Reshaping a minibinder against an isochorismatase hydrolase

An aspartate in a proline-rich loop marks this site on the isochorismatase hydrolase of Novosphingobium sp. Rr 2-17, with aromatic side chains close by. The binder is a 63-residue, three-helix miniprotein. All structures and binding effects here are model predictions, and experiments might show otherwise.

Target: MARRVIVVVDLQNDYFPGGKLPLWNVDTASGNAARVIARAREEGTPVVHIRHEFPGPDAPFFVANTDGARIHASVLPLADERVILKHYPNSFRDTDLREVLDGHGPQEVFILGAMTHMCIDATARAAADFGYNVLVLHDACATLDVTFGEHVVAAPQVQAAFLGALANGYARLQSADDFLAAKTLDRAETP

Starting binder: MAEDFTREELIAEIRKFKALFKKYKDDPESRAKLDAYNKRLLDSVLANKSGVTVYEMVSILAQ

Backbone model:
Amino acid sequence: MARRVIVVVDLQNDYFPGGKLPLWNVDTASGNAARVIARAREEGTPVVHIRHEFPGPDAPFFVANTDGARIHASVLPLADERVILKHYPNSFRDTDLREVLDGHGPQEVFILGAMTHMCIDATARAAADFGYNVLVLHDACATLDVTFGEHVVAAPQVQAAFLGALANGYARLQSADDFLAAKTLDRAETP
Amino acid sequence: MAEDFTREELIAEIRKFKALFKKYKDDPESRAKLDAYNKRLLDSVLANKSGVTVYEMVSILAQ
């Protein structure tokens, strides 16, 4: 049984510069995701990738069979890593993600990727409601400005608000550095 | 640029785009105009003044 599983949500080209919906700070978040994924591979920690598509060739982004829907080069899956296609913000909805996670039997499920206020939020809440012990890697998540009426909430404030809400009952928050330090501690000599 | 559409106006614009896309999707001379129209609609949806969401936009396009 795996102690930890990493779930990488929607780090796809349309969210990066030159894509249809570029996100605030996505390159930094993806760089941190890549560091986490590399360490997970070194330790034999399973990495599960989620990829989103909207139906139809006229969707505004994440169109099937386009570069925009492909997983970004910084976080490409290995052949033995599952890639799960979803069509809703909740990564469990109409997917086999629950079966995949239960097959690993993890003590902790780490969630990272995009968007913080949508697919990360929905997936983390669903995972917690299913009984998983959820951690969100906060500096490996990306989002954008959100508007309601005349109010524009800048992306850093969107990030803080949604992560703060998740931390109040659904998930613990960690940095990528905290995740990486745990491997360093595991290799340290015991007293 | 985001437009100040009402809900009904934005839904009508999305349906208009759908029809234009179906008609011209294979015409290279139309591609830039279709992309620009799609982007304007997405920007208008994200402005969140009409009550139309991205998922509703996609649902209308898929009808």

Each step changes the parent sequence, the best binder so far, and is judged against it. Target residues are always labelled as such; all others belong to the binder.

Q: In helix 3, V54 grazes target F54 and F61, and L61 rests against target D58. What does V54A+L61V do?

A: It is predicted to destabilize the complex greatly, and no reliable placement emerges. Both side chains shrink and may lose their reach, though neither can be blamed alone.

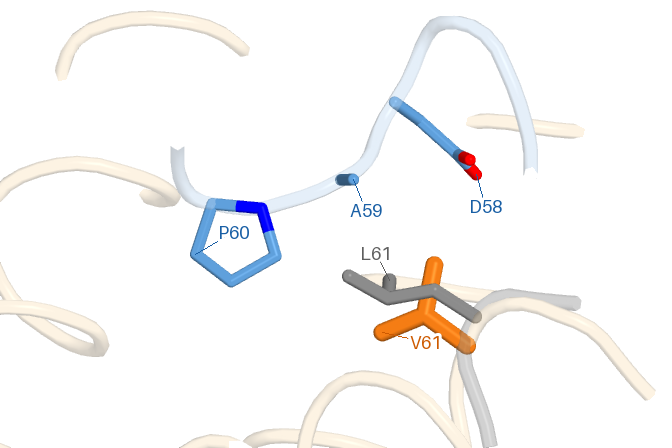
L61V beside target D58, A59 and P60, with the old side chain gray, the new one orange and target residues blue. Each close-up shows one of several predicted models, with close polar atoms joined by dashes; a bond that most other predictions lack is treated as absent in the text.

Q: Loop residue N48 touches target T147 and hydrogen-bonds to its backbone, while K49 brushes target G149. How does N48T+K49Y fare?

A: The result is a large predicted loss, with the binder's position uncertain. Threonine may be too short for that hydrogen bond, or tyrosine may fit the loop poorly.

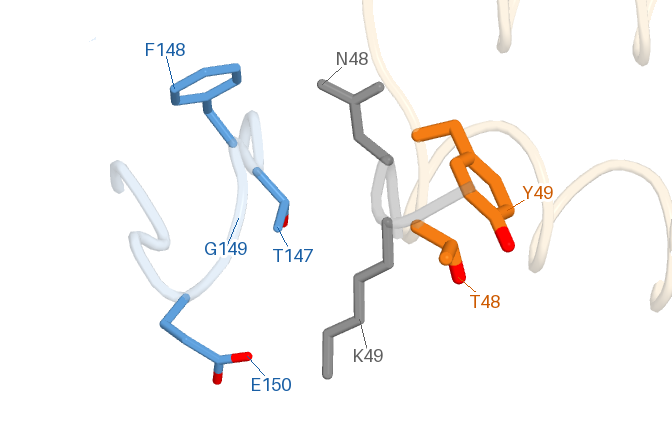
N48T+K49Y laid onto the parent's pose, near target T147, F148, G149 and E150.

Q: A32, in helix 2, has no lasting contact with the target. Does A32K matter?

A: It is predicted to impair binding, and the binder cannot be placed reliably. The contacts do not explain why.

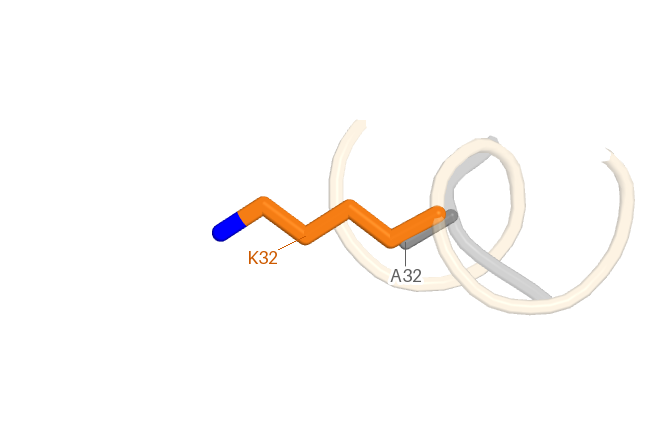
A32K, with no target residue close enough to draw.

Q: V54 only skims target F54 and F61. What about V54I alone?

A: Predicted binding is essentially unchanged, so the parent stays. Isoleucine settles against target F61, but that nonpolar contact apparently adds little here.

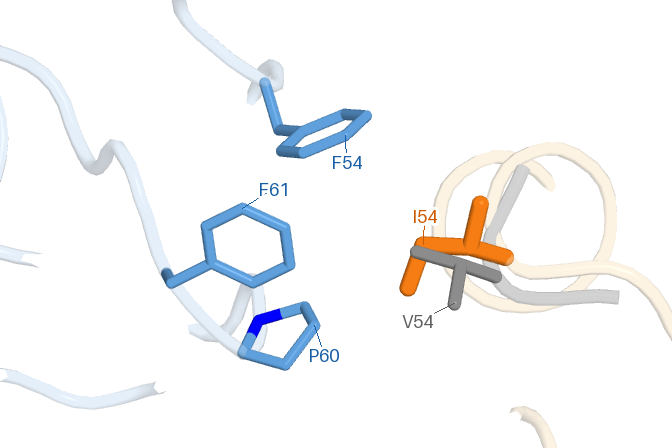
V54I with target F54, P60 and F61.

Q: K18 in helix 1 grazes target D58, and A47 in helix 2 grazes target T147 and G149. N48 bonds to target T147, and V54 skims the two phenylalanines. What follows from K18H+A47E+N48L+V54Y?

A: A large predicted loss follows, without a dependable pose. Leucine cannot make asparagine's side-chain hydrogen bond, and tyrosine may crowd the target's rings, but the causes cannot be separated.

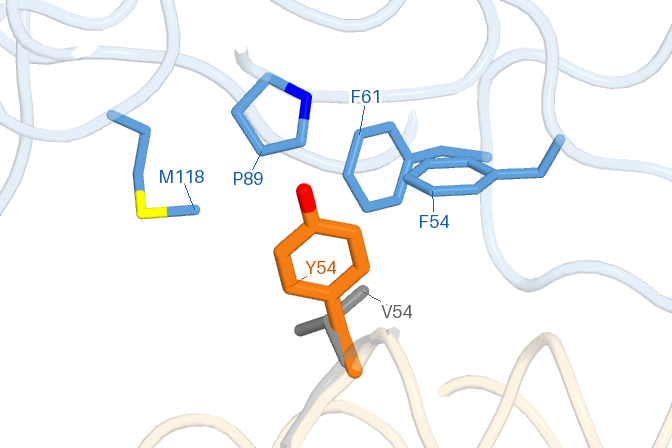
V54Y laid onto the parent's pose, with target F54, F61, P89 and M118.

Q: F21 in helix 1 lies against target P57 and D58, and D35 in helix 2 forms a salt bridge with target K20. In helix 3, V58 meets target F54, P55 and P60, near the lightly engaged V54. How does F21W+D35E+V54A+V58I compare?

A: It is predicted to impair binding severely, leaving no trustworthy placement. Each change keeps the side chain's general chemistry but alters its size, which suggests that shape matters somewhere among them.

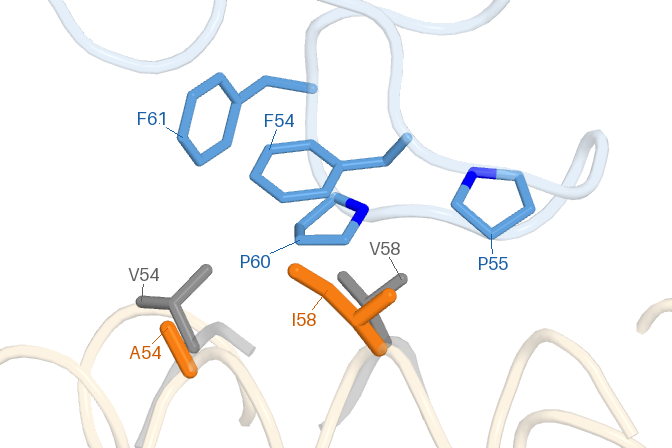
V58I and V54A laid onto the parent's pose, with target F54, P55, P60 and F61.

Q: L46, in helix 2, leans on target L21. What is the effect of L46V?

A: It is predicted to stabilize the complex and is carried forward. Valine only brushes target L21 and L144, and N38 loses its contact with target P60. A smaller nonpolar group may let the helix sit more comfortably, though the contacts offer no clear explanation.

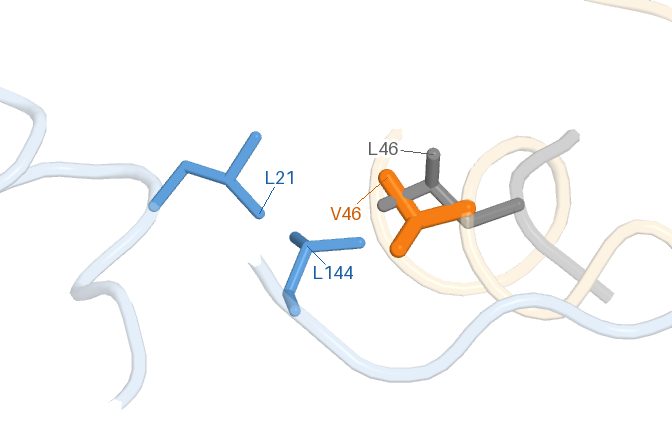
L46V with target L21 and L144.

Q: K33, in helix 2, makes no sustained target contact. What happens when K33E reverses its charge?

A: The prediction hardly moves, and the change is not kept. Glutamate also stays clear of the target, which probably explains the indifference, although V54 loses contact with target F54.

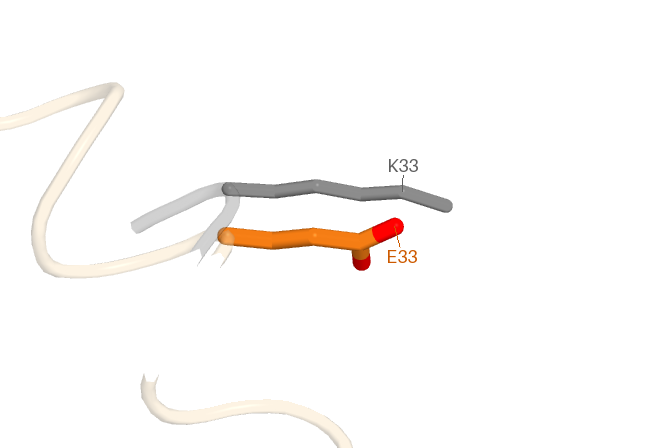
K33E, with no target residue close enough to draw.

Q: F17, in helix 1, lies against target D58, and in this parent V54 rests on target F54. What does F17V+V54I bring?

A: It brings a predicted gain, and both changes join the parent sequence. V17 has no lasting target contact, while I54 meets target F61. K18 and R31 now form salt bridges with target D58, and K39 lies against target K20. In exchange, F21 leaves target P57, Y55 leaves target H52, and N38 loses its hydrogen bond to the backbone of target A59.

Removing the phenyl ring may open the aspartate to positive partners, which suit it better. V54I alone was neutral in an earlier parent, but F17V is never tested alone, so the credit remains shared.

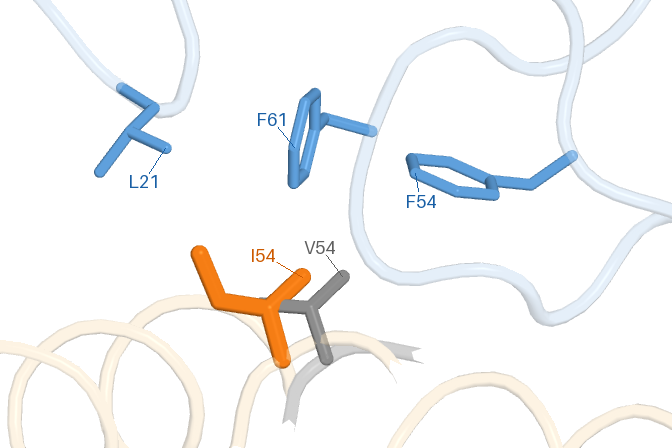
V54I with target L21, F54 and F61.

Q: S30, in helix 2, has no steady partner on the target. Does S30A shift anything?

A: Predicted binding stays about level, and the parent stands. Alanine finds no partner either, so the hydroxyl seems dispensable.

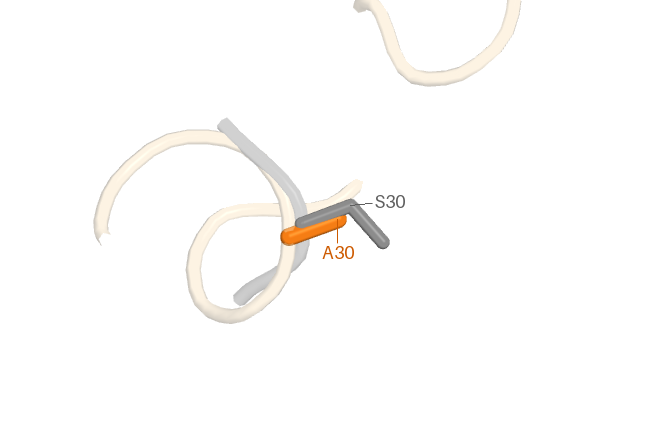
S30A, with no target residue close enough to draw.

Q: L42, in helix 2, nestles against target K20, P60 and F61. How does L42I do?

A: It is predicted to destabilize the complex sharply, and the pose becomes uncertain. Isoleucine has the same atoms but branches nearer the backbone, so this spot probably depends on leucine's shape as well as its hydrophobicity.

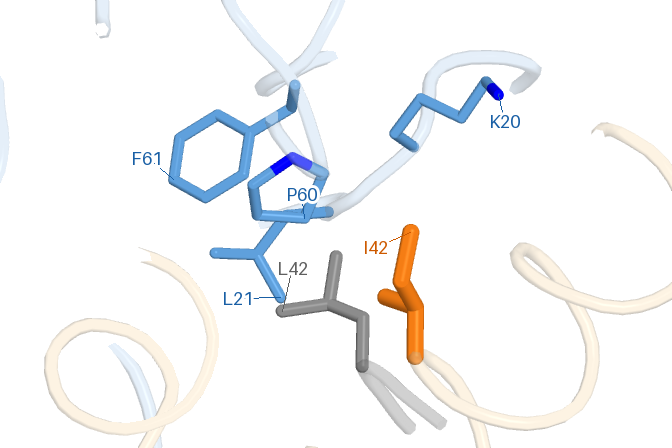
L42I with target K20, L21, P60 and F61.

Q: F21 and L61 flank target D58, L42 meets target K20, P60 and F61, and Y55 in helix 3 touches target F54, P89 and M118. What comes of F21G+L42A+Y55F+L61M?

A: The predicted loss is large, with no reliable placement. Glycine and alanine strip away nonpolar surface, a plausible cause, but the separate effects, including that of removing the tyrosine hydroxyl, are unknown.

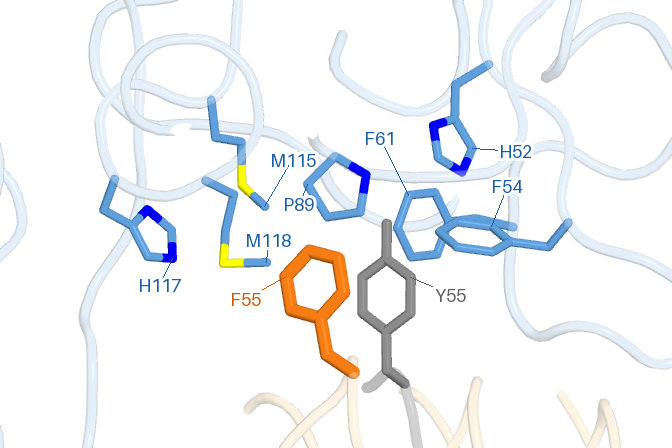
Y55F with target H52, F54, F61, P89, M115, H117 and M118.

Q: M1 and F5 near the N-terminus, Y24 in helix 1 and K25 in the following loop all lack steady target contacts. What does M1G+F5Y+Y24A+K25G do?

A: It is predicted to improve binding, and all four changes are kept. None of the new residues engages the target, so contacts do not explain the gain. An effect on the binder's own fold is possible.

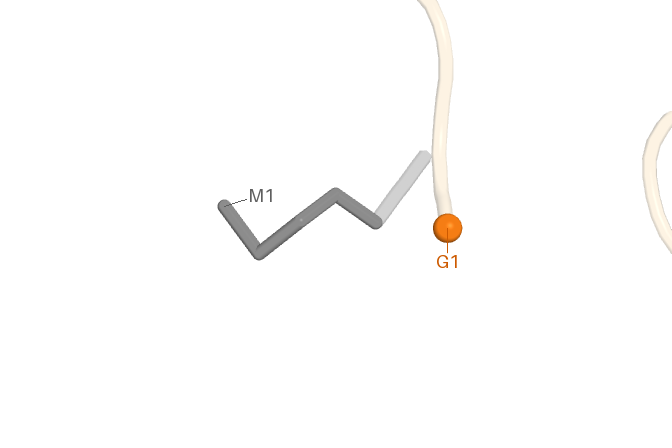
M1G, with no target residue close enough to draw.

Q: L42 and helix 3 residue M57 both touch target P60, and L42 also meets target K20 and F61. How does L42Y+M57I turn out?

A: It is predicted to impair binding heavily, and no dependable pose is found. The result again fits a need for leucine's shape at position 42, although M57I could contribute.

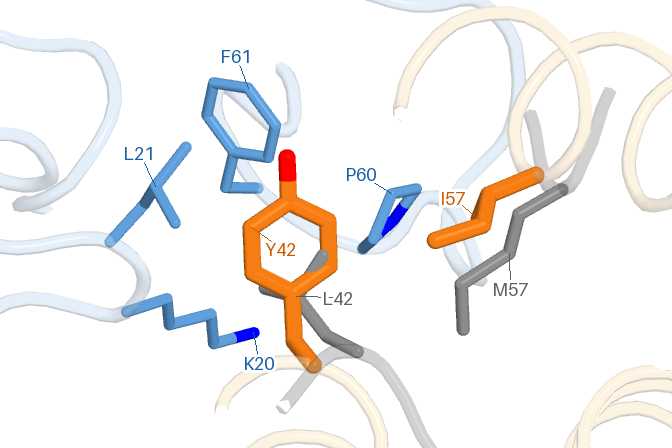
L42Y+M57I with target K20, L21, P60 and F61.

Q: N38, in helix 2, hydrogen-bonds to the backbone of target D58. What is the outcome of N38F?

A: It gives a large predicted loss. The ring lies against target D58, A59 and P60, and A47 gains a backbone hydrogen bond to target T147. However, the asparagine's bond is gone, as are the K18 salt bridge to target D58 and the K39 contact with target K20. The added nonpolar contact apparently cannot replace these interactions.

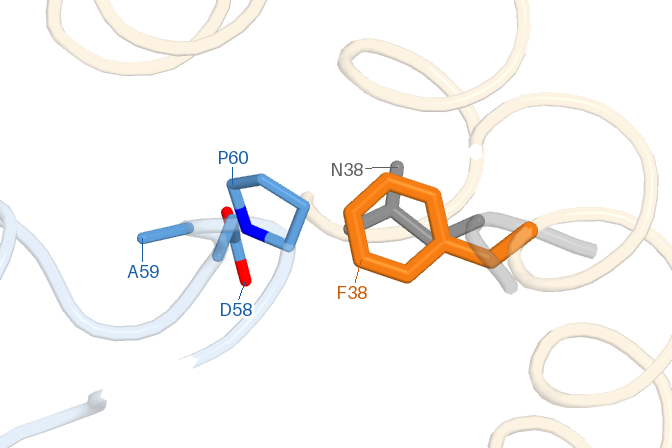
N38F with target D58, A59 and P60.

The best design overall carries M1G+F5Y+F17V+Y24A+K25G+L46V+V54I. It shows a large predicted gain over the start, and its interface is modelled with confidence.

Final binder: GAEDYTREELIAEIRKVKALFKKAGDDPESRAKLDAYNKRLLDSVVANKSGVTIYEMVSILAQ

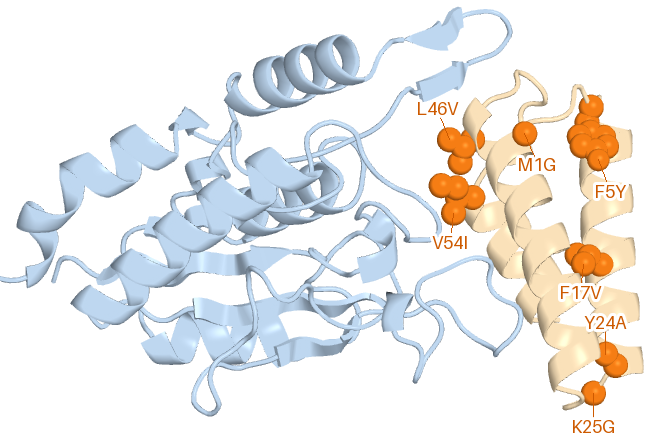
The whole final complex, with the target pale blue, the binder pale orange and side chains that differ from the start as orange spheres.

Around target D58, the predictions favor positive side chains at binder positions 18 and 31 and an asparagine at 38 to bond with the target backbone, with F21 and L61 alongside. Across target F54, P55, P60 and F61, they favor a closely fitted hydrophobic face of L42, I54, Y55, M57 and V58, with Y55 extending to target P89 and M118. At the edges, the smaller V46 suits target L21, K39 bonds to the backbone of target K20, and K49 pairs with target E150, though these lysines are never tested alone.

The clearest things to avoid are isoleucine at 42 and an aromatic ring at 38. Lysine at 32 is also disfavored, and resizing several interface residues at once usually brings a predicted loss.